A tryptophan at the end of a helix, with a tyrosine right beside it, is the landmark of this site on a TipAS antibiotic-recognition domain-containing protein from Corynebacterium. The binder was an 86-residue helical miniprotein. All structures were computed, and so was every verdict on whether binding rose, fell or held.

Target: MDAMKKYLGEDMPAYQEEEAEQRWGDTPEWAQSQKKLAHMGEGDFKRLQEEQDALAADLIAARDSGVDPGSEEAEALVERHRASIAQWYEVTPARQLILARMYVDDARFHEAYGGAQDYLLELVTAHAAAEGVDVGNPQWD

Starting binder: MPSPSAVALFLWIVRRAVRAFLRLIDRRRRDGSSASDDGDRELIRELREALREMRRFVRETPNPRRDALFRPILRFVREFFEEYLA

The first candidate was R65->A, and the predicted outcome was a large loss of binding. This helix 3 arginine had lain against target E29, Q87, W88 and Y89 and hydrogen-bonded to the backbone of A86 and Y89. Alanine only grazed W88, and binder M1 lost its contacts too. The position apparently needed arginine's reach or its hydrogen-bond donors.

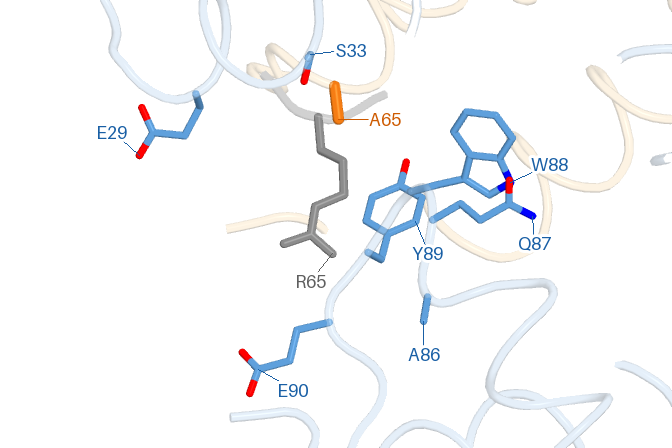
R65->A near target Q87, W88 and Y89, with the old side chain gray, the new one orange and target residues blue. Here and below, any dashes link polar atoms that lie close in one sampled model; the description keeps to bonds found in a majority of the models.

R15->E/L22->F on the target: probable severe impairment, with no reliable pose. In helix 1, R15 had formed a salt bridge with target E111, while L22 sat against F45, K46 and Q49. Putting an acid opposite E111 could have caused repulsion, and phenylalanine may have been too bulky, but the pairing left the blame unassigned.

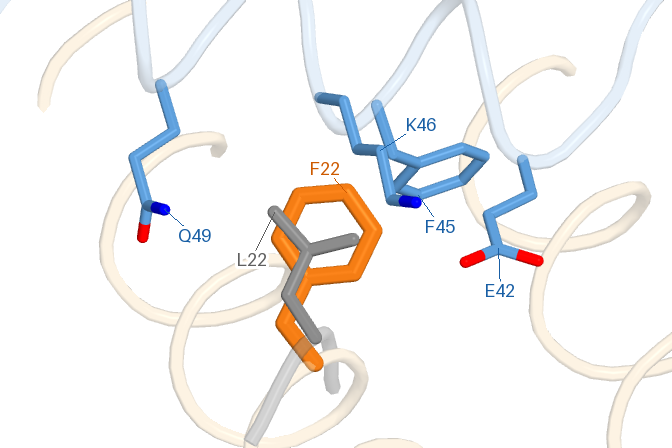
L22->F laid onto the earlier pose, beside target F45, K46 and Q49.

For F76->W/E82->D, the prediction was stronger binding. The larger ring in helix 3 kept target E42 and F45 but gave up M40 and G41. E82 had sat near the like-charged target D2, whereas the shorter aspartate made no lasting contact. Either relief of that repulsion or a better ring fit could have helped. Both mutations entered the working design.

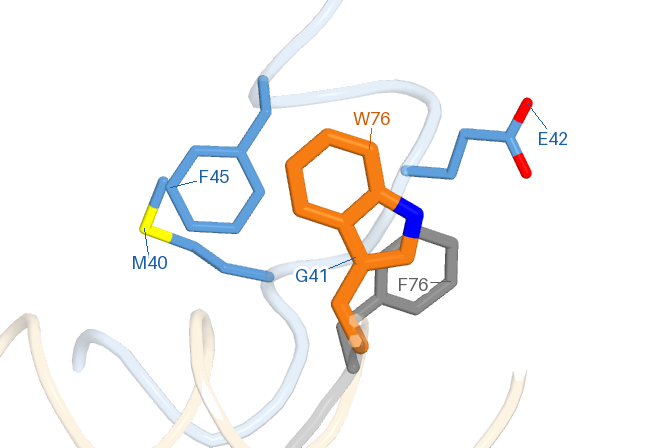
F76->W with target M40, G41, E42 and F45.

The binding outlook for V58->A was likely negative. Helix 2's V58 had made a backbone hydrogen bond to target R23, while alanine held no steady contact and the pose moved. Alanine has the same backbone, so the effect was presumably indirect, perhaps through looser packing.

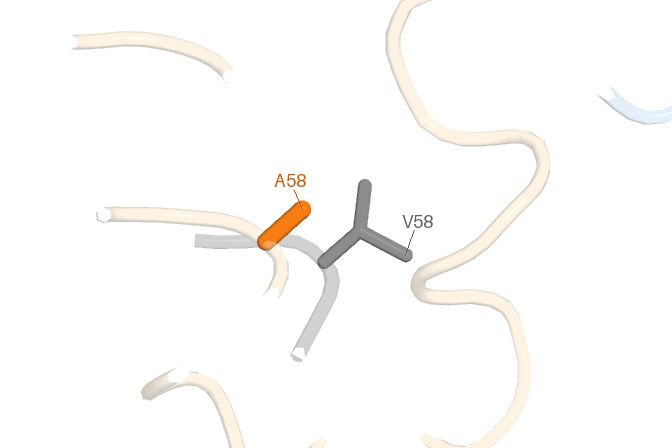
V58->A with the old binder laid onto the new pose, and no target residue close enough to draw.

R55->F/P72->V gave no real change in predicted binding. In helix 2, position 55 traded a salt bridge with target D11 for ring contacts with D11, M12 and Y15, and binder R52 picked up a bridge to D11. In helix 3, valine kept target F45 and added L37. Gains and losses may have cancelled, and the working design stayed as it was.

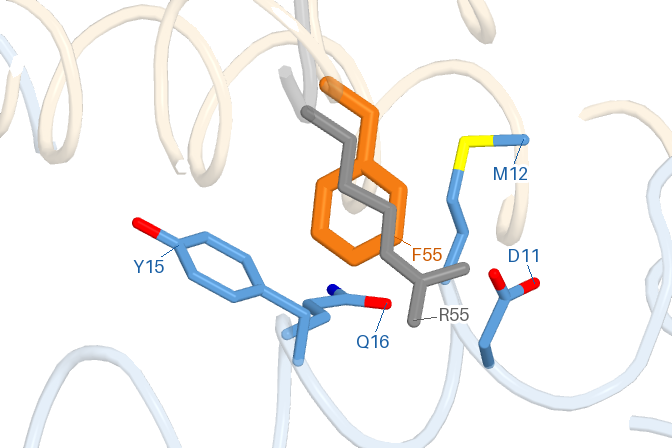
R55->F among target D11, M12, Y15 and Q16.

Next came I44->V, a probable impairment in the model. The helix 2 isoleucine had rested on target Y7, and valine, one carbon smaller, hardly reached it. That suggested the contact needed isoleucine's extra length.

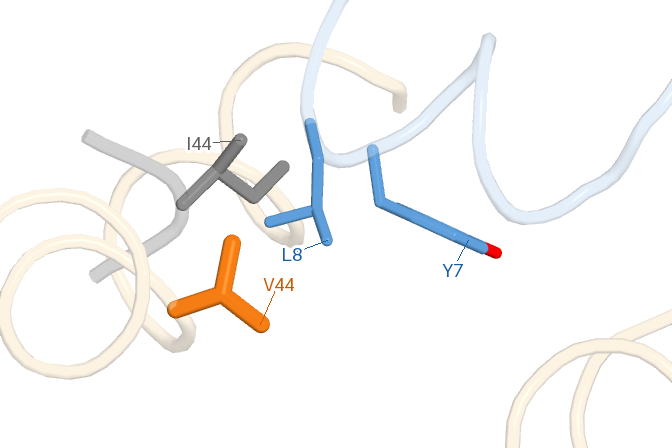
I44->V beside target Y7 and L8.

R52->H/M54->S, both in helix 2, was expected to weaken binding. Histidine kept arginine's contact with target M12 and added a hydrogen bond to the L8 backbone, but binder R48 lost its bond to the backbone of target Y7. Neither residue at 54 engaged the target steadily, though serine may have weakened the helix. The two effects could not be separated.

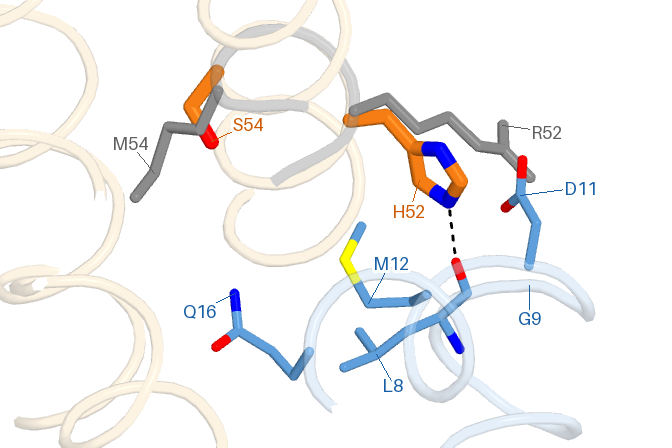
R52->H/M54->S with target L8, D11 and M12.

For V14->T, the computed outlook was neutral. Threonine, nearly the same shape as valine, still touched target W88 from helix 1. This contact seemed to tolerate a hydroxyl, but the mutation was not kept.

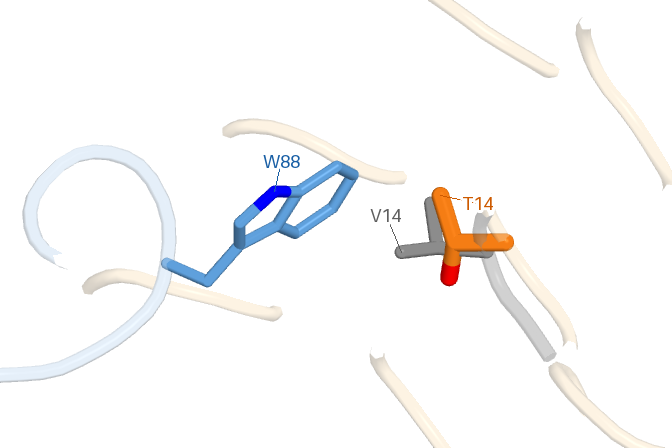
V14->T next to target W88.

The predicted result of D67->M was a large drop in binding. From helix 3, the aspartate had hydrogen-bonded to target W24, whose ring NH suits a carboxylate. Methionine only brushed target P13, A14 and Y15 in a shifted pose. I inferred that the polar contact had helped position the binder.

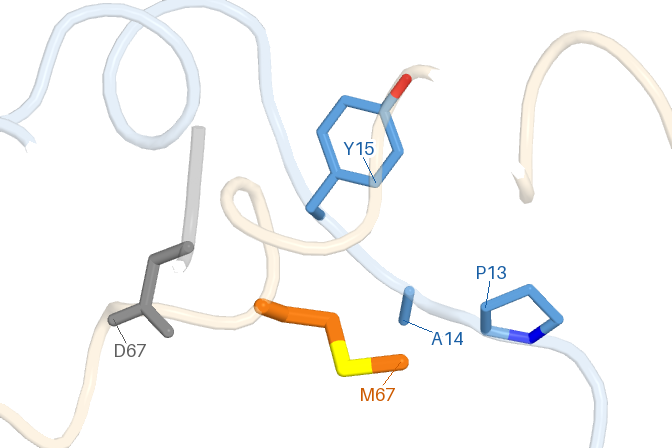
D67->M with the old binder laid onto the new pose, near target P13, A14 and Y15.

S3->I/L47->W came out as a probable major impairment, and no trustworthy complex emerged. S3, in the opening loop, had only skimmed target W140, while L47 in helix 2 lay against target L8. Tryptophan may have crowded that spot, though a cost from isoleucine could not be excluded.

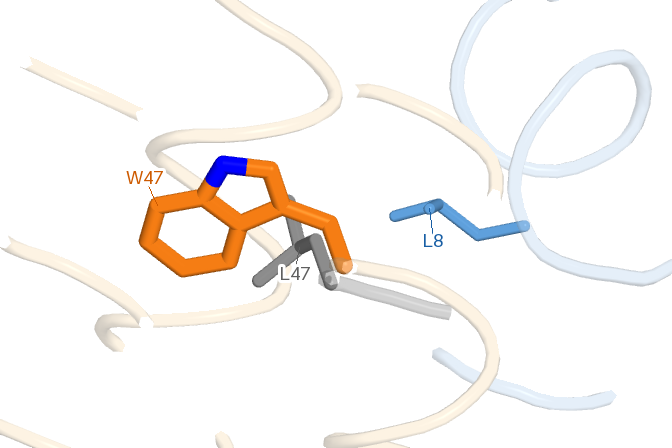
L47->W laid onto the earlier pose, beside target L8.

With R65->S, the model pointed to much weaker binding and settled on no dependable pose. Arginine had been hydrogen-bonding to the target's A86 backbone and lying along Q87, W88 and Y89. Together with the alanine result, this suggested that a short side chain could not do that job, even with a hydroxyl.

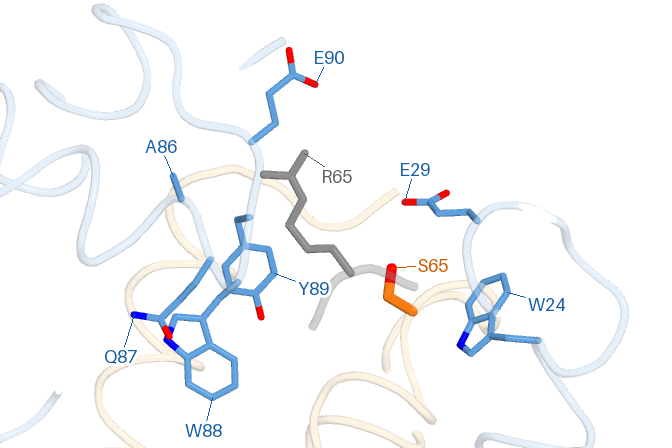
R65->S laid onto the earlier pose, near target A86, Q87, W88 and Y89.

The outlook for L47->R was strongly negative in the prediction, which gave no convincing placement. A long, charged side chain had replaced the leucine touching target L8. Both replacements tried here were larger than leucine, so a compact hydrophobic residue looked the best fit.

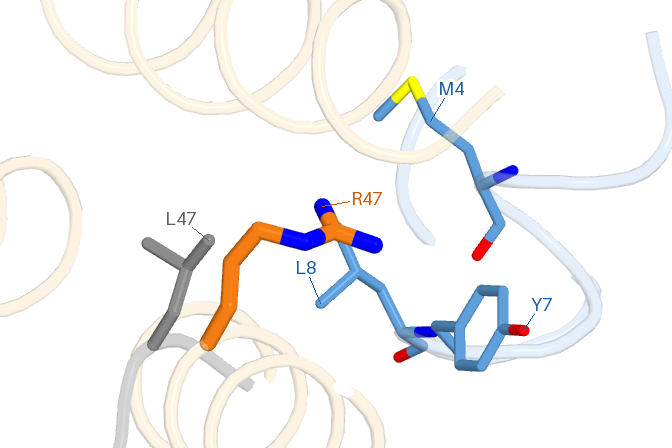
L47->R laid onto the earlier pose, near target M4, Y7 and L8.

A68->L brought a steep computed loss of binding, and its pose was unreliable. The helix 3 alanine had nestled against target W30, with its backbone hydrogen-bonded to Q34. Such a close approach probably left little room for leucine.

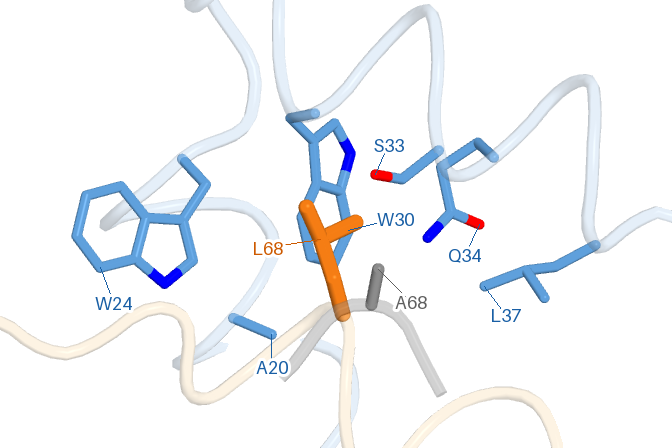
A68->L laid onto the earlier pose, among target W30, S33, Q34 and L37.

R66->F on the target: a probable improvement, by the model's account. This helix 3 arginine had touched target W88 and Y89 and hydrogen-bonded with both, yet phenylalanine made no persistent contact, so local contacts did not explain the gain. Elsewhere, binder V7 reached target W88, R15 hydrogen-bonded to target Q49 and R55 met target M12, while binder M1 let go. The binder may have seated better overall, and the mutation joined the working design.

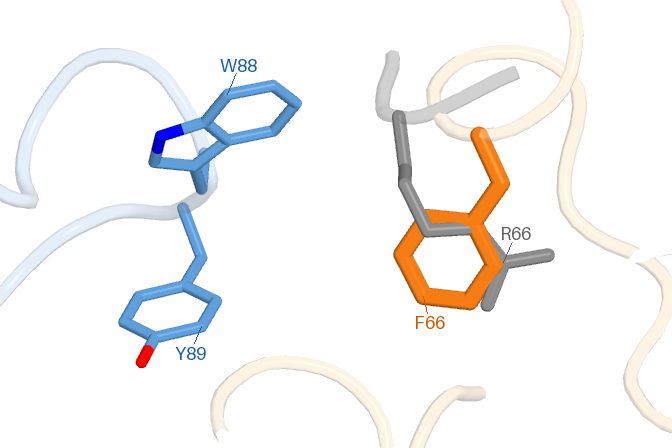
R66->F with target W88 and Y89.

A8->Y was predicted to weaken binding. In helix 1, tyrosine kept alanine's contacts with target M102 and F109, added Y103 and hydrogen-bonded to D106. However, the newly gained contacts from binder V7 to target W88 and from R15 to target Q49 disappeared. The big ring may have levered the helix out of place.

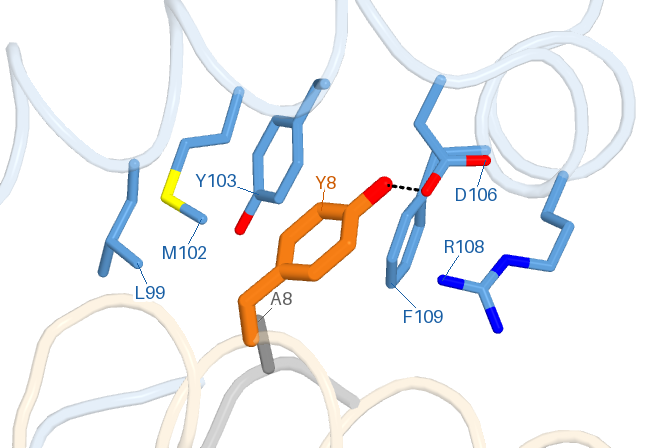
A8->Y among target M102, Y103, D106 and F109.

The modelled outlook for W12->F/A68->M was negative. In helix 1, phenylalanine still touched target R108 and F109 but lacked the ring NH that had bonded to the R108 backbone. Methionine added target Q34 and A38 to alanine's contacts with W30, S33 and L37. The missing hydrogen bond or crowding at 68 could each have been responsible.

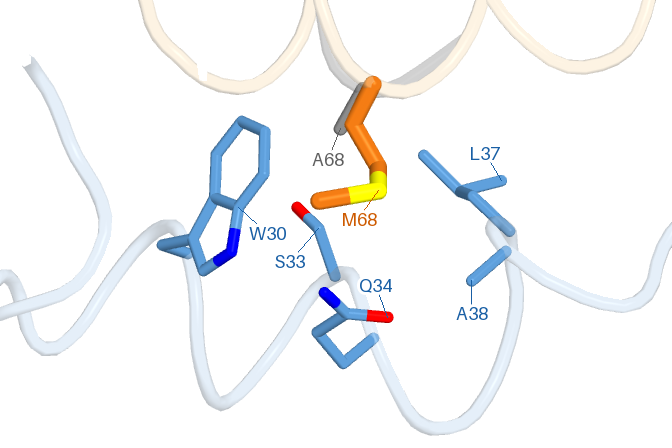
A68->M with target W30, S33, Q34, L37 and A38.

V18->T left predicted binding essentially unchanged. In helix 1, threonine stayed on target F45 and turned valine's contact with Q49 into a hydrogen bond. That bond may only have repaid the cost of taking the hydroxyl out of water, and the mutation was not kept.

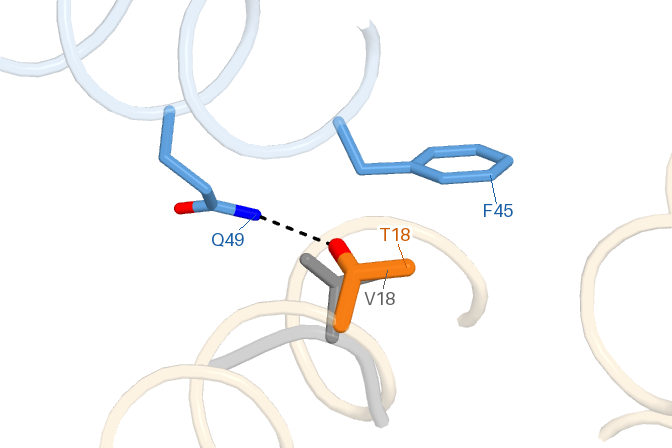
V18->T beside target F45 and Q49.

The best design overall carried F76->W/E82->D/R66->F. It was predicted to bind far better than the start, with a confidently modelled interface.

Final binder: MPSPSAVALFLWIVRRAVRAFLRLIDRRRRDGSSASDDGDRELIRELREALREMRRFVRETPNPRFDALFRPILRWVREFFDEYLA

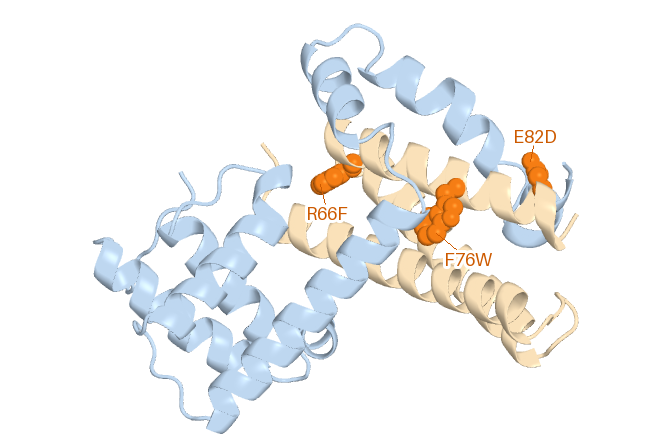
The final complex, target pale blue and binder pale orange, with side chains that differ from the start as orange spheres.

For this target, the predictions favored a broad interface of well-fitted side chains. Target W88 was met by binder V7, L11, L69 and R65, and R65 needed its length in both tests. Target Y7 and L8 suited aliphatic residues, with isoleucine at binder 44 and leucine at 47. Target F45 was covered by binder V18, L69, I73 and W76, although W76 earned its place only together with D82. Phenylalanine was preferred to arginine at binder 66, apparently for indirect reasons.

The polar contacts to preserve were binder D67 with target W24 and, less certainly, binder R15 with target E111 and binder W12 with the target's R108 backbone. Threonine was tolerated at binder 14 and 18. The predictions argued against shortening binder 44, 58 or 65, putting methionine at 67, or adding bulk at 8, 47 or 68. Extra contacts at a mutated position did not by themselves mean better predicted binding.